The surface that this binder covers on the inner membrane protein YgaP-like transmembrane domain-containing protein from Sulfoacidibacillus is mostly helical. Much of it consists of aliphatic and aromatic side chains, with a polar, arginine-rich patch alongside. The binder is a 70-residue minibinder with two helices joined by a loop.

Target sequence: MEEDRKKWPPTTRRVALHTSRAIIREIEARTIANVARYSLRSGEAVSHRLSQLEREWDTDRIIEAMAGTFVVMGTLLGVTINRRWFFVSALAGGFLVSHAFSGWCPSLPVLRKLGARTAEEIAEERMALKVLRGDFKPTTHVHEALAQTRMV

Starting binder sequence: SRRLAALIVRLFALTIAFIFSAFADGQDDDPEGNRLKPRVKPVARTISDFLLAAVELDERRLRRRRRRRR

Here is the predicted structure of the unmutated complex.
């Protein structure tokens, strides 16, 4: 069987593959603690937590927003004040491309150490809370199954 | 054009503050695990204030010789 020589990282784990095991364990410990904390709370408190999880910025959003802001700022300043500002735009754009292709950029370790979670990690907490609350019932209907995953 | 640069930096500073604020607000529910919130917002504000001060100082030096002497 021929081995694949180039593979793009899986969509769901590309950031985690570049995160240290210690930080991954810390994030997992926090998720477990949060789920345990809210498992003893009322259904309203759990719904409030689920709404907060919907608003949490994942690592991709933070990186995209930061890089895009620096690209725009560097370009505008490069046109108006000093061409050296184009350097900032090129650097930010290069970091964004590196993140899009491999899931890593030089700012990623800092963000992960600060506690930024991927969308998949946020979804894990969300699903665990929904399981403990009892949102999922056996069903054979596709639309009912989908509705159960989408309910806050 | 220096006025335009000041507006650009102010927009940048507001955008950065918004990004850090949104990130910190999403981390808000776990006081022991949410080490980010107390640190992210002050850093973002400090960066914004520094950039705005630098632009204002540069603009004052550019503009003072013409507009204040009427």
């Amino acid at each position: 069987m021929e081995e694949d020589r180039k593979k793009w990282p899986p969509t769901t784990r590309r950031v985690a593959l570049h995160t240290s095991r210690a930080i991954i364990r810390e994030i997992e410990a926090r998720t477990i603690a949060n789920v345990a904390r809210y498992s003893l709370r009322s259904g309203e408190a759990v719904s409030h937590r689920l709404s907060q999880l919907e608003r949490e910025w994942d690592t991709d959003r933070i990186i995209e927003a930061m890089a895009g802001t620096f690209v725009v700022m560097g370009t505008l300043l490069g046109v108006t004040i000093n061409r050296r500002w184009f350097f900032v735009s090129a650097l930010a754009g290069g970091f964004l491309v590196s993140h899009a292709f491999s899931g890593w950029c030089p700012s990623l370790p800092v963000l992960r150490k600060l506690g930024a979670r991927t969308a998949e990690e946020i979804a894990e907490e969300r699903m665990a809370l929904k399981v403990l609350r009892g949102d999922f019932k056996p069903t054979t209907h596709v639309h009912e199954a989908l509705a159960q995953t989408r309910m806050v | 054009s220096r006025r335009l640069a000041a507006l650009i930096v102010r927009l940048f500073a507001l955008t950065i503050a918004f990004i850090f604020s949104a990130f910190a607000d999403g981390q808000d529910d776990d006081p022991e695990g949410n080490r980010l919130k107390p640190r992210v917002k002050p850093v973002a504000r400090t960066i914004s204030d520094f950039l705005l001060a630098a632009v204002e100082l540069d603009e004052r030096r550019l503009r003072r010789r013409r507009r204040r002497r009427r």

Along the binder's first helix, Leu4, Ala5, Ile8 and Val9 cover target Leu76, Leu77, Thr80 and Ile81, and Phe12 rests on target Thr69, Phe70 and Met73. Binder Ile19 meets target Trp57, Ala65 and Met66, and binder Phe23 meets target Ile62 and Ala116. In the loop, binder Asp30 forms a salt bridge with target Arg37.

All structures and binding effects described here come from calculation, not experiment. Each mutant is made from the best design so far, the incumbent, and compared with it.

The mutant F23H/D29S is predicted to bind more weakly. It cannot be placed reliably on the target, so its contacts are unknown. Histidine may be too polar for target Ile62 and Ala116, but the loss of binder Asp29, which lies against target Gln52, could also matter.

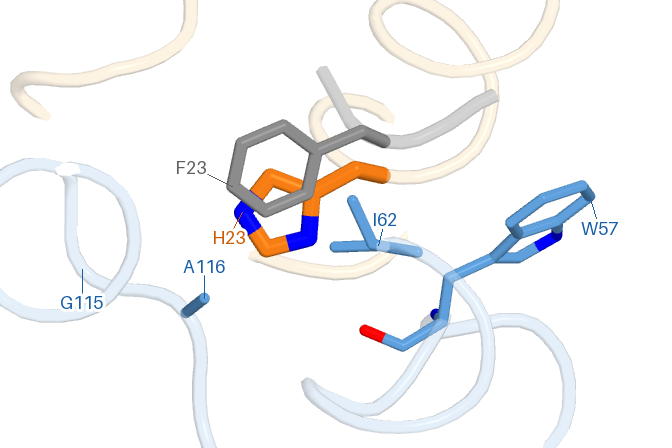
F23H near target Trp57, Ile62, Gly115 and Ala116, with the old side chain gray, the new one orange and target residues blue. Throughout, dashed lines are the polar contacts of just the one model drawn; the text counts only contacts that most of the models share.

A22S/F23Y/L36Q is disfavored by the calculation, and its pose is also uncertain. Every replacement adds a polar group at a nonpolar contact, including those of binder Ala22 with target Trp57 and binder Leu36 with target Leu114. The cost of stripping water from these groups is a plausible cause.

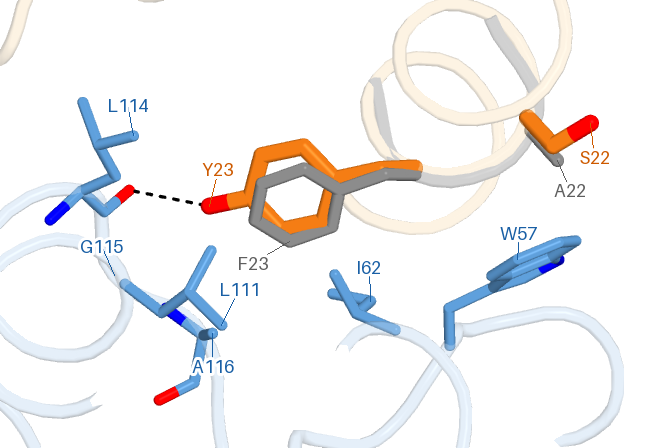
F23Y and A22S beside target Trp57, Ile62, Leu111 and Leu114.

With F18M/I19R/L36N, predicted binding weakens and no dependable pose emerges. Binder Phe18 only grazes target Trp57, whereas Ile19 and Leu36 make fuller hydrophobic contacts. A charge facing target Ala65 and Met66 is a likely liability, though it is not tested alone.

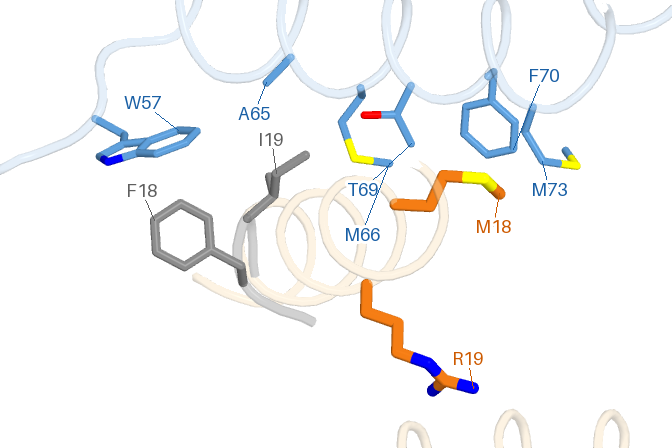
I19R and F18M, laid onto the earlier design's pose, near target Trp57, Ala65 and Met66.

A5Y/G26Y leaves predicted binding about the same. Binder Tyr5 keeps the contact with target Ile81 and adds Leu77, while Tyr26 lies on target Arg55 and Trp57, where glycine only brushed Glu56. Binder Gln27 and Arg39 also gain contacts, but Ile8 loses target Leu76. The added bulk brings no net benefit, and the starting design remains the incumbent.

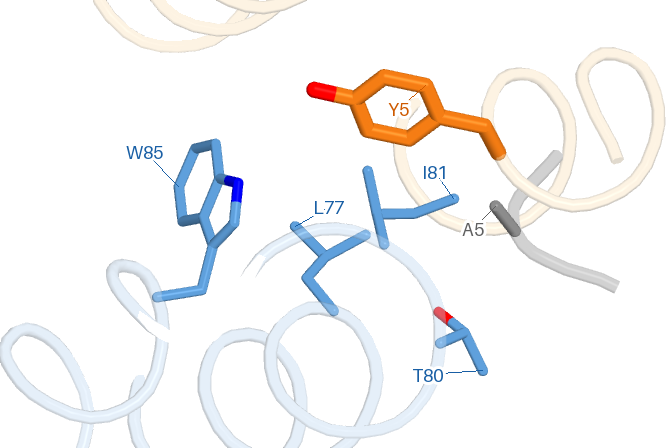
A5Y among target Leu77, Thr80, Ile81 and Trp85.

I8V/T15S/F23I is neither favored nor disfavored, and is set aside. Binder Val8 retains target Leu76 and Leu77 and adds Thr80, while Ser15 gives up threonine's contact with target Thr69. Binder Ile23 keeps target Ile62 and trades Ala116 for Trp57. In this combination, at least, a nonpolar side chain without a ring seems adequate at position 23.

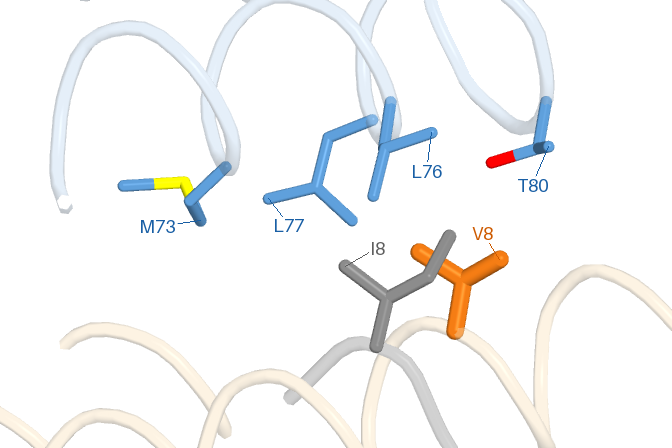
I8V with target Met73, Leu76, Leu77 and Thr80.

N34R/L36R/P38R is predicted to bind far more tightly and becomes the incumbent. All three replacements lie early in the second helix, and their own contacts do not explain the gain. Binder positions 34 and 38 have no steady partner before or after, and position 36 leaves target Leu114 to lie against the like-charged target Arg30. However, binder Asp28 gains salt bridges with target Arg30 and Arg49. A repositioned loop may therefore be responsible, even though binder Glu32 now approaches another acid, target Glu26.

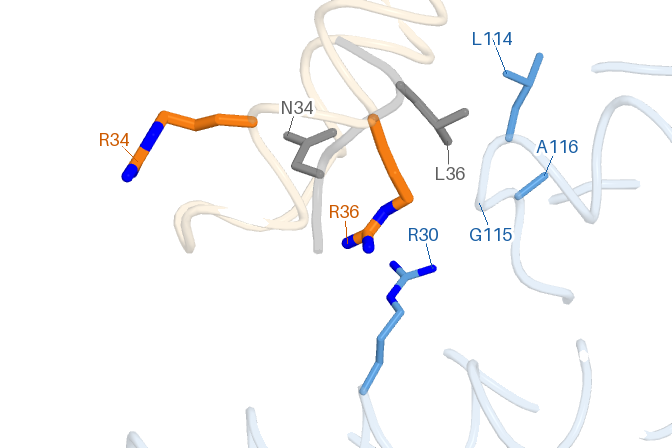
L36R and N34R, shown with target Arg30, Leu114, Gly115 and Ala116.

I16L/A22I/D58P is strongly disfavored. Binder Leu16 scarcely reaches target Thr69, on which isoleucine rested, while Ile22 stays on target Trp57. Binder Pro58 loses the hydrogen bonds that aspartate made to target Asn82 and Trp85. Proline also lacks a backbone amide hydrogen and may distort the second helix.

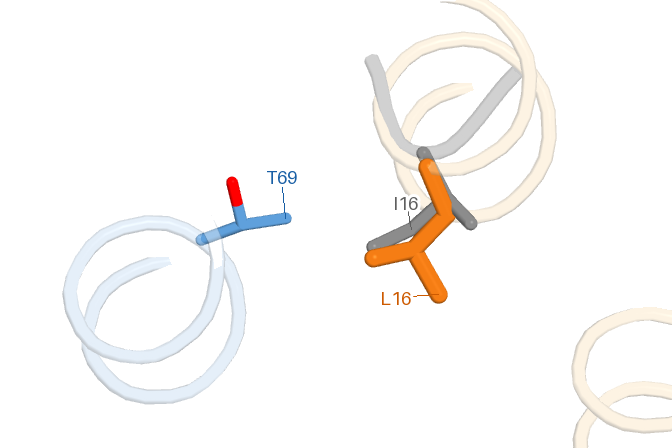
I16L next to target Thr69.

For A5M/F12Y/A54L, the prediction is much weaker binding, with no trustworthy placement. Tyrosine adds a hydroxyl to the binder ring lying on target Thr69 and Met73, and the other replacements add bulk near target Ile81 and Trp85. Since binder position 5 accepted tyrosine earlier, size there seems a less likely cause.

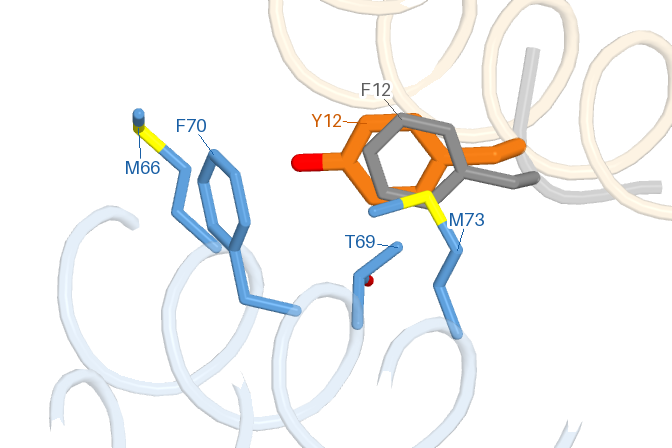
F12Y amid target Met66, Thr69, Phe70 and Met73.

The single replacement V40I is favored by the calculation and is carried forward. This second-helix residue rests on target Leu114 both before and after, and an extra methylene may fit it more snugly against the leucine. Binder Asp30 also regains its salt bridge with target Arg37, so part of the benefit may be indirect.

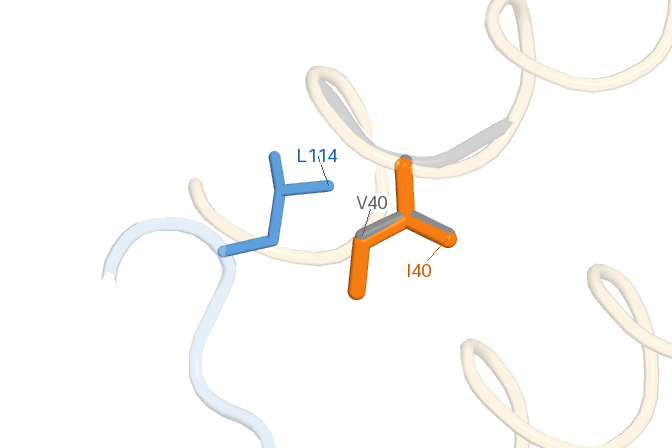
V40I beside target Leu114.

V9A/A54I/V55A is predicted to bind more weakly. Binder position 9 has no steady contact in either form, and position 54 stays on target Trp85. Binder Ala55, however, hardly reaches that ring, which valine covered, and binder Leu4 and Ile8 lose target Thr80. Thinner hydrophobic packing is the probable cost.

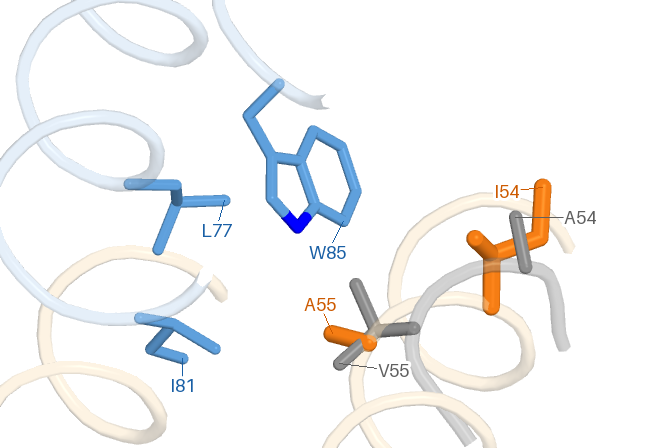
V55A and A54I near target Leu77, Ile81 and Trp85.

S21D/L51V tightens predicted binding and takes over as the incumbent. Binder position 21 has no lasting target contact as serine or aspartate, and Val51 touches target Met73 as leucine did. Elsewhere, binder Phe23 gains target Leu111. The helices may settle a little differently, but neither replacement can be credited alone.

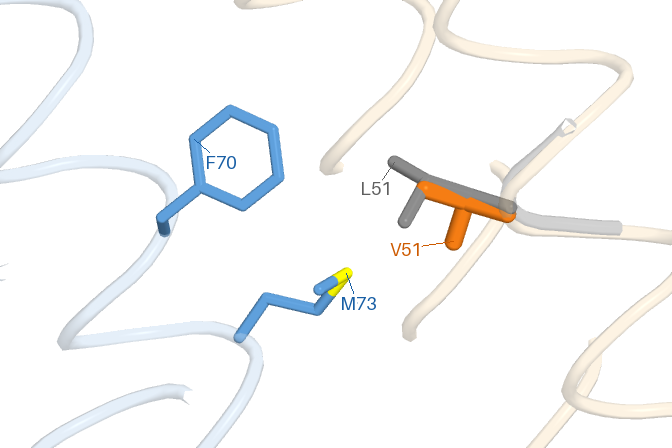
L51V with target Phe70 and Met73.

Q27F/D29H/R36Q is disfavored. Binder Phe27 lies more fully on target Arg30 and Gly115 than glutamine did, and Gln36 exchanges a like-charge contact for a hydrogen bond to the backbone of target Leu114. Yet binder His29 abandons the hydrogen bond to target Gln52 to lean on Arg49, and binder Asp28 loses its salt bridge with target Arg30. These losses, with reduced packing by binder Ala5 and Phe23, apparently outweigh the gains.

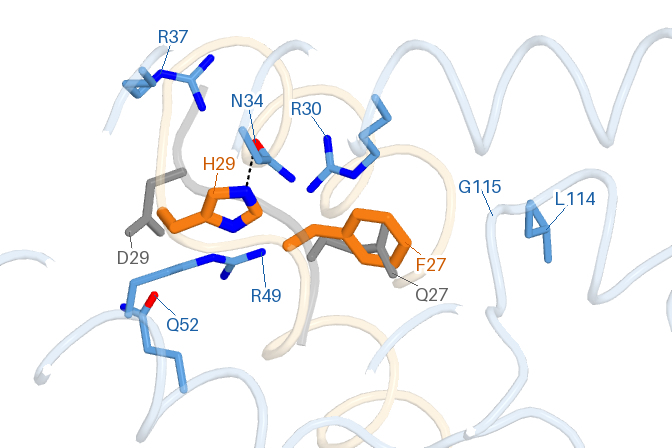
D29H and Q27F among target Arg30, Arg49, Gln52 and Gly115.

L4Y makes essentially no difference to predicted binding and is not kept. Tyrosine lies on target Thr80 just as leucine did, so the larger side chain finds no new partner at this end of the first helix.

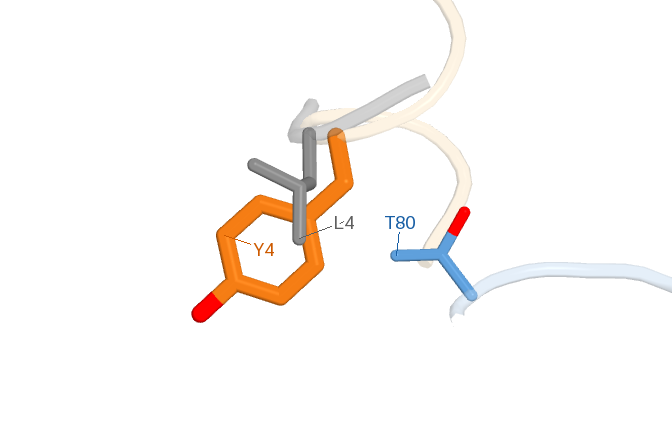
L4Y next to target Thr80.

With F12L/D29M/L62I, the binder is predicted to hold more weakly. Binder Leu12 keeps phenylalanine's partners, and Ile62 stays on target Ile81. Binder Met29 loses aspartate's hydrogen bond to target Gln52 and finds nothing in its place. That loss may contribute, as may the reduced packing of binder Ile8, Phe23 and Asp30.

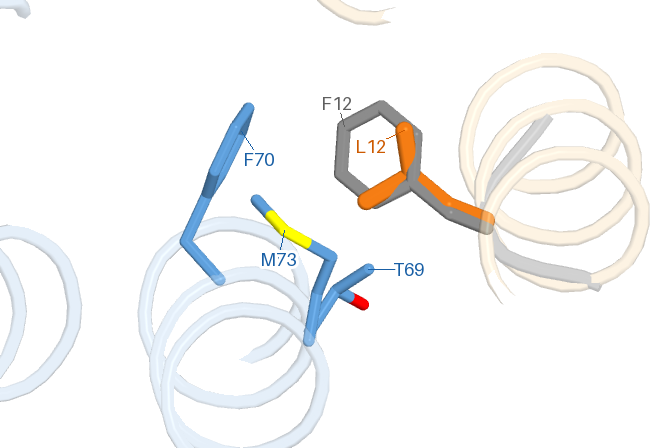
F12L against target Thr69, Phe70 and Met73.

I16Y/A22L is disfavored by the calculation. Binder Tyr16 extends from target Thr69 to Met66 and Phe70 and hydrogen-bonds to the Met66 backbone, while binder Leu22 remains on target Trp57. Meanwhile, binder Phe18, Phe23 and Glu59 lose target Trp57, Leu111 and Ile81, respectively. The larger side chains may win their contacts by displacing others.

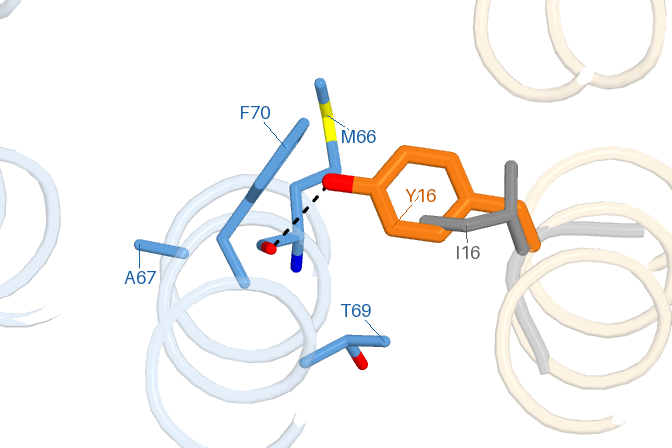
I16Y near target Met66, Ala67, Thr69 and Phe70.

F23R/D30H is predicted to bind far more weakly, and its position on the target is unresolved. In the incumbent, Phe23 nestles among target Ile62, Leu111, Leu114, Gly115 and Ala116, where no side chain could offset arginine's charge. D30H also removes the negative partner of target Arg37. Either change could be costly.

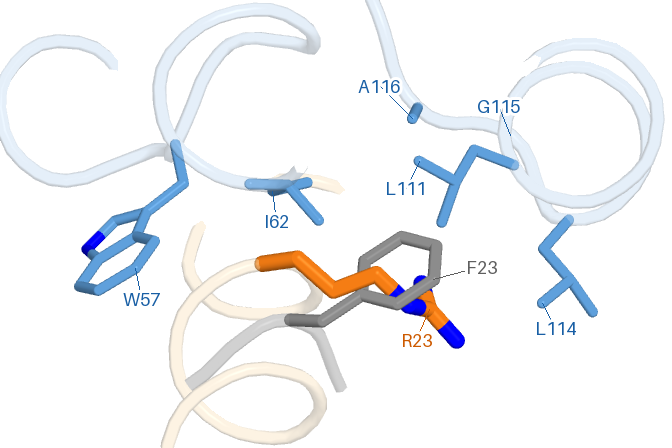
F23R surrounded by target Trp57, Ile62, Leu111, Leu114 and Ala116.

V43Y comes out about level with the incumbent in the calculation and is not adopted. Binder Tyr43 covers target Val110 and Leu114, where valine only skimmed the latter. Binder Glu59 and Leu62 lose target Ile81, however, which may cancel the gain.

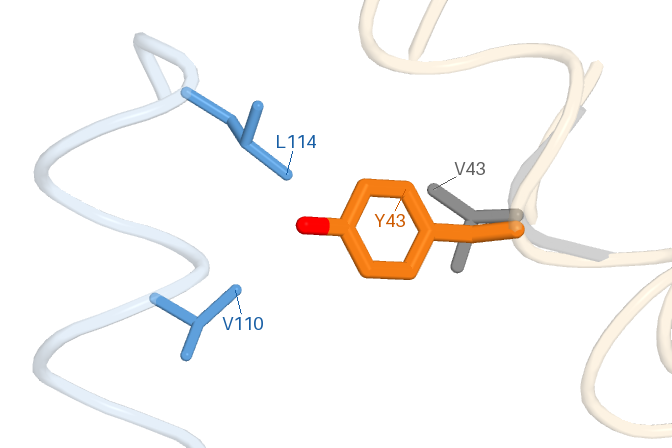
V43Y beside target Val110 and Leu114.

A22L/G26N/D58T is heavily disfavored. Binder Leu22 stays on target Trp57, and Asn26 gains a hydrogen bond to that residue's backbone. Binder Thr58 touches target Ile81 and Asn82 but lacks aspartate's hydrogen bonds to Asn82 and Trp85, and binder Phe18, Asp29 and Asp30 also lose contacts. Both mutants lacking Asp58 fare very poorly, which suggests that its hydrogen bonds matter, although both also enlarge Ala22.

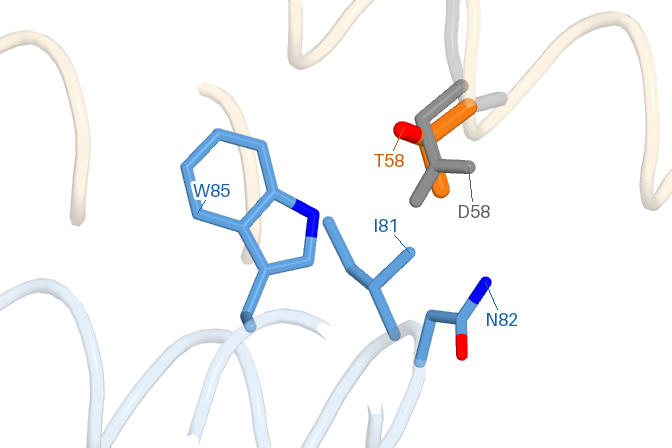
D58T with target Ile81, Asn82 and Trp85.

The best design overall carries S21D/N34R/L36R/P38R/V40I/L51V. It is predicted to bind far more tightly than the starting binder, and its interface is modelled with confidence.

Final binder sequence: SRRLAALIVRLFALTIAFIFDAFADGQDDDPEGRRRKRRIKPVARTISDFVLAAVELDERRLRRRRRRRR

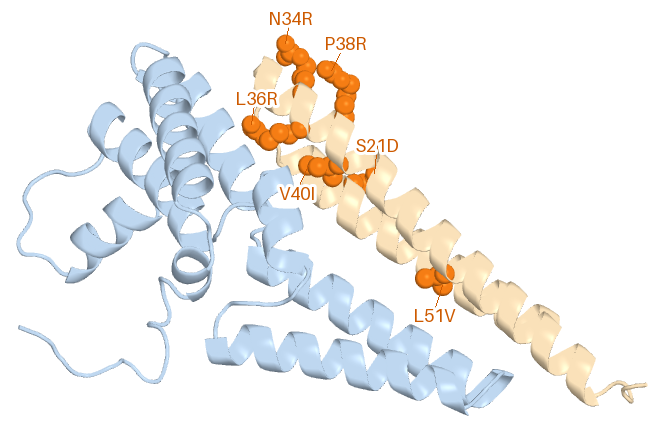
The whole final complex, with the target pale blue, the binder pale orange and the side chains that differ from the start as orange spheres.

Against this target, the predictions favor a nonpolar helical face supported by specific polar contacts. Binder Ile8, Phe12, Ile19 and Phe23 carry the first helix's packing, and position 23 appears to need a hydrophobic side chain for the site around target Ile62. On the second helix, isoleucine is preferred to valine at position 40, facing target Leu114, while Val51 and Val55 cover target Met73 and Trp85. Aspartates supply the polar contacts: binder positions 28 to 30 engage target Arg30, Arg49, Gln52 and Arg37, and position 58 engages target Asn82 and Trp85. Arginines at binder positions 34, 36 and 38 are favored as a group, as is the pair Asp21 and Val51, perhaps for indirect reasons.

The changes to avoid are inferred from mutants with several replacements. They include polar or charged side chains at binder positions 19 and 23, larger ones at 22, and removal of the aspartates at 29, 30 or 58. Added aromatic bulk at binder positions 4, 5, 26 and 43 brings no predicted advantage, even where it reaches more of the target.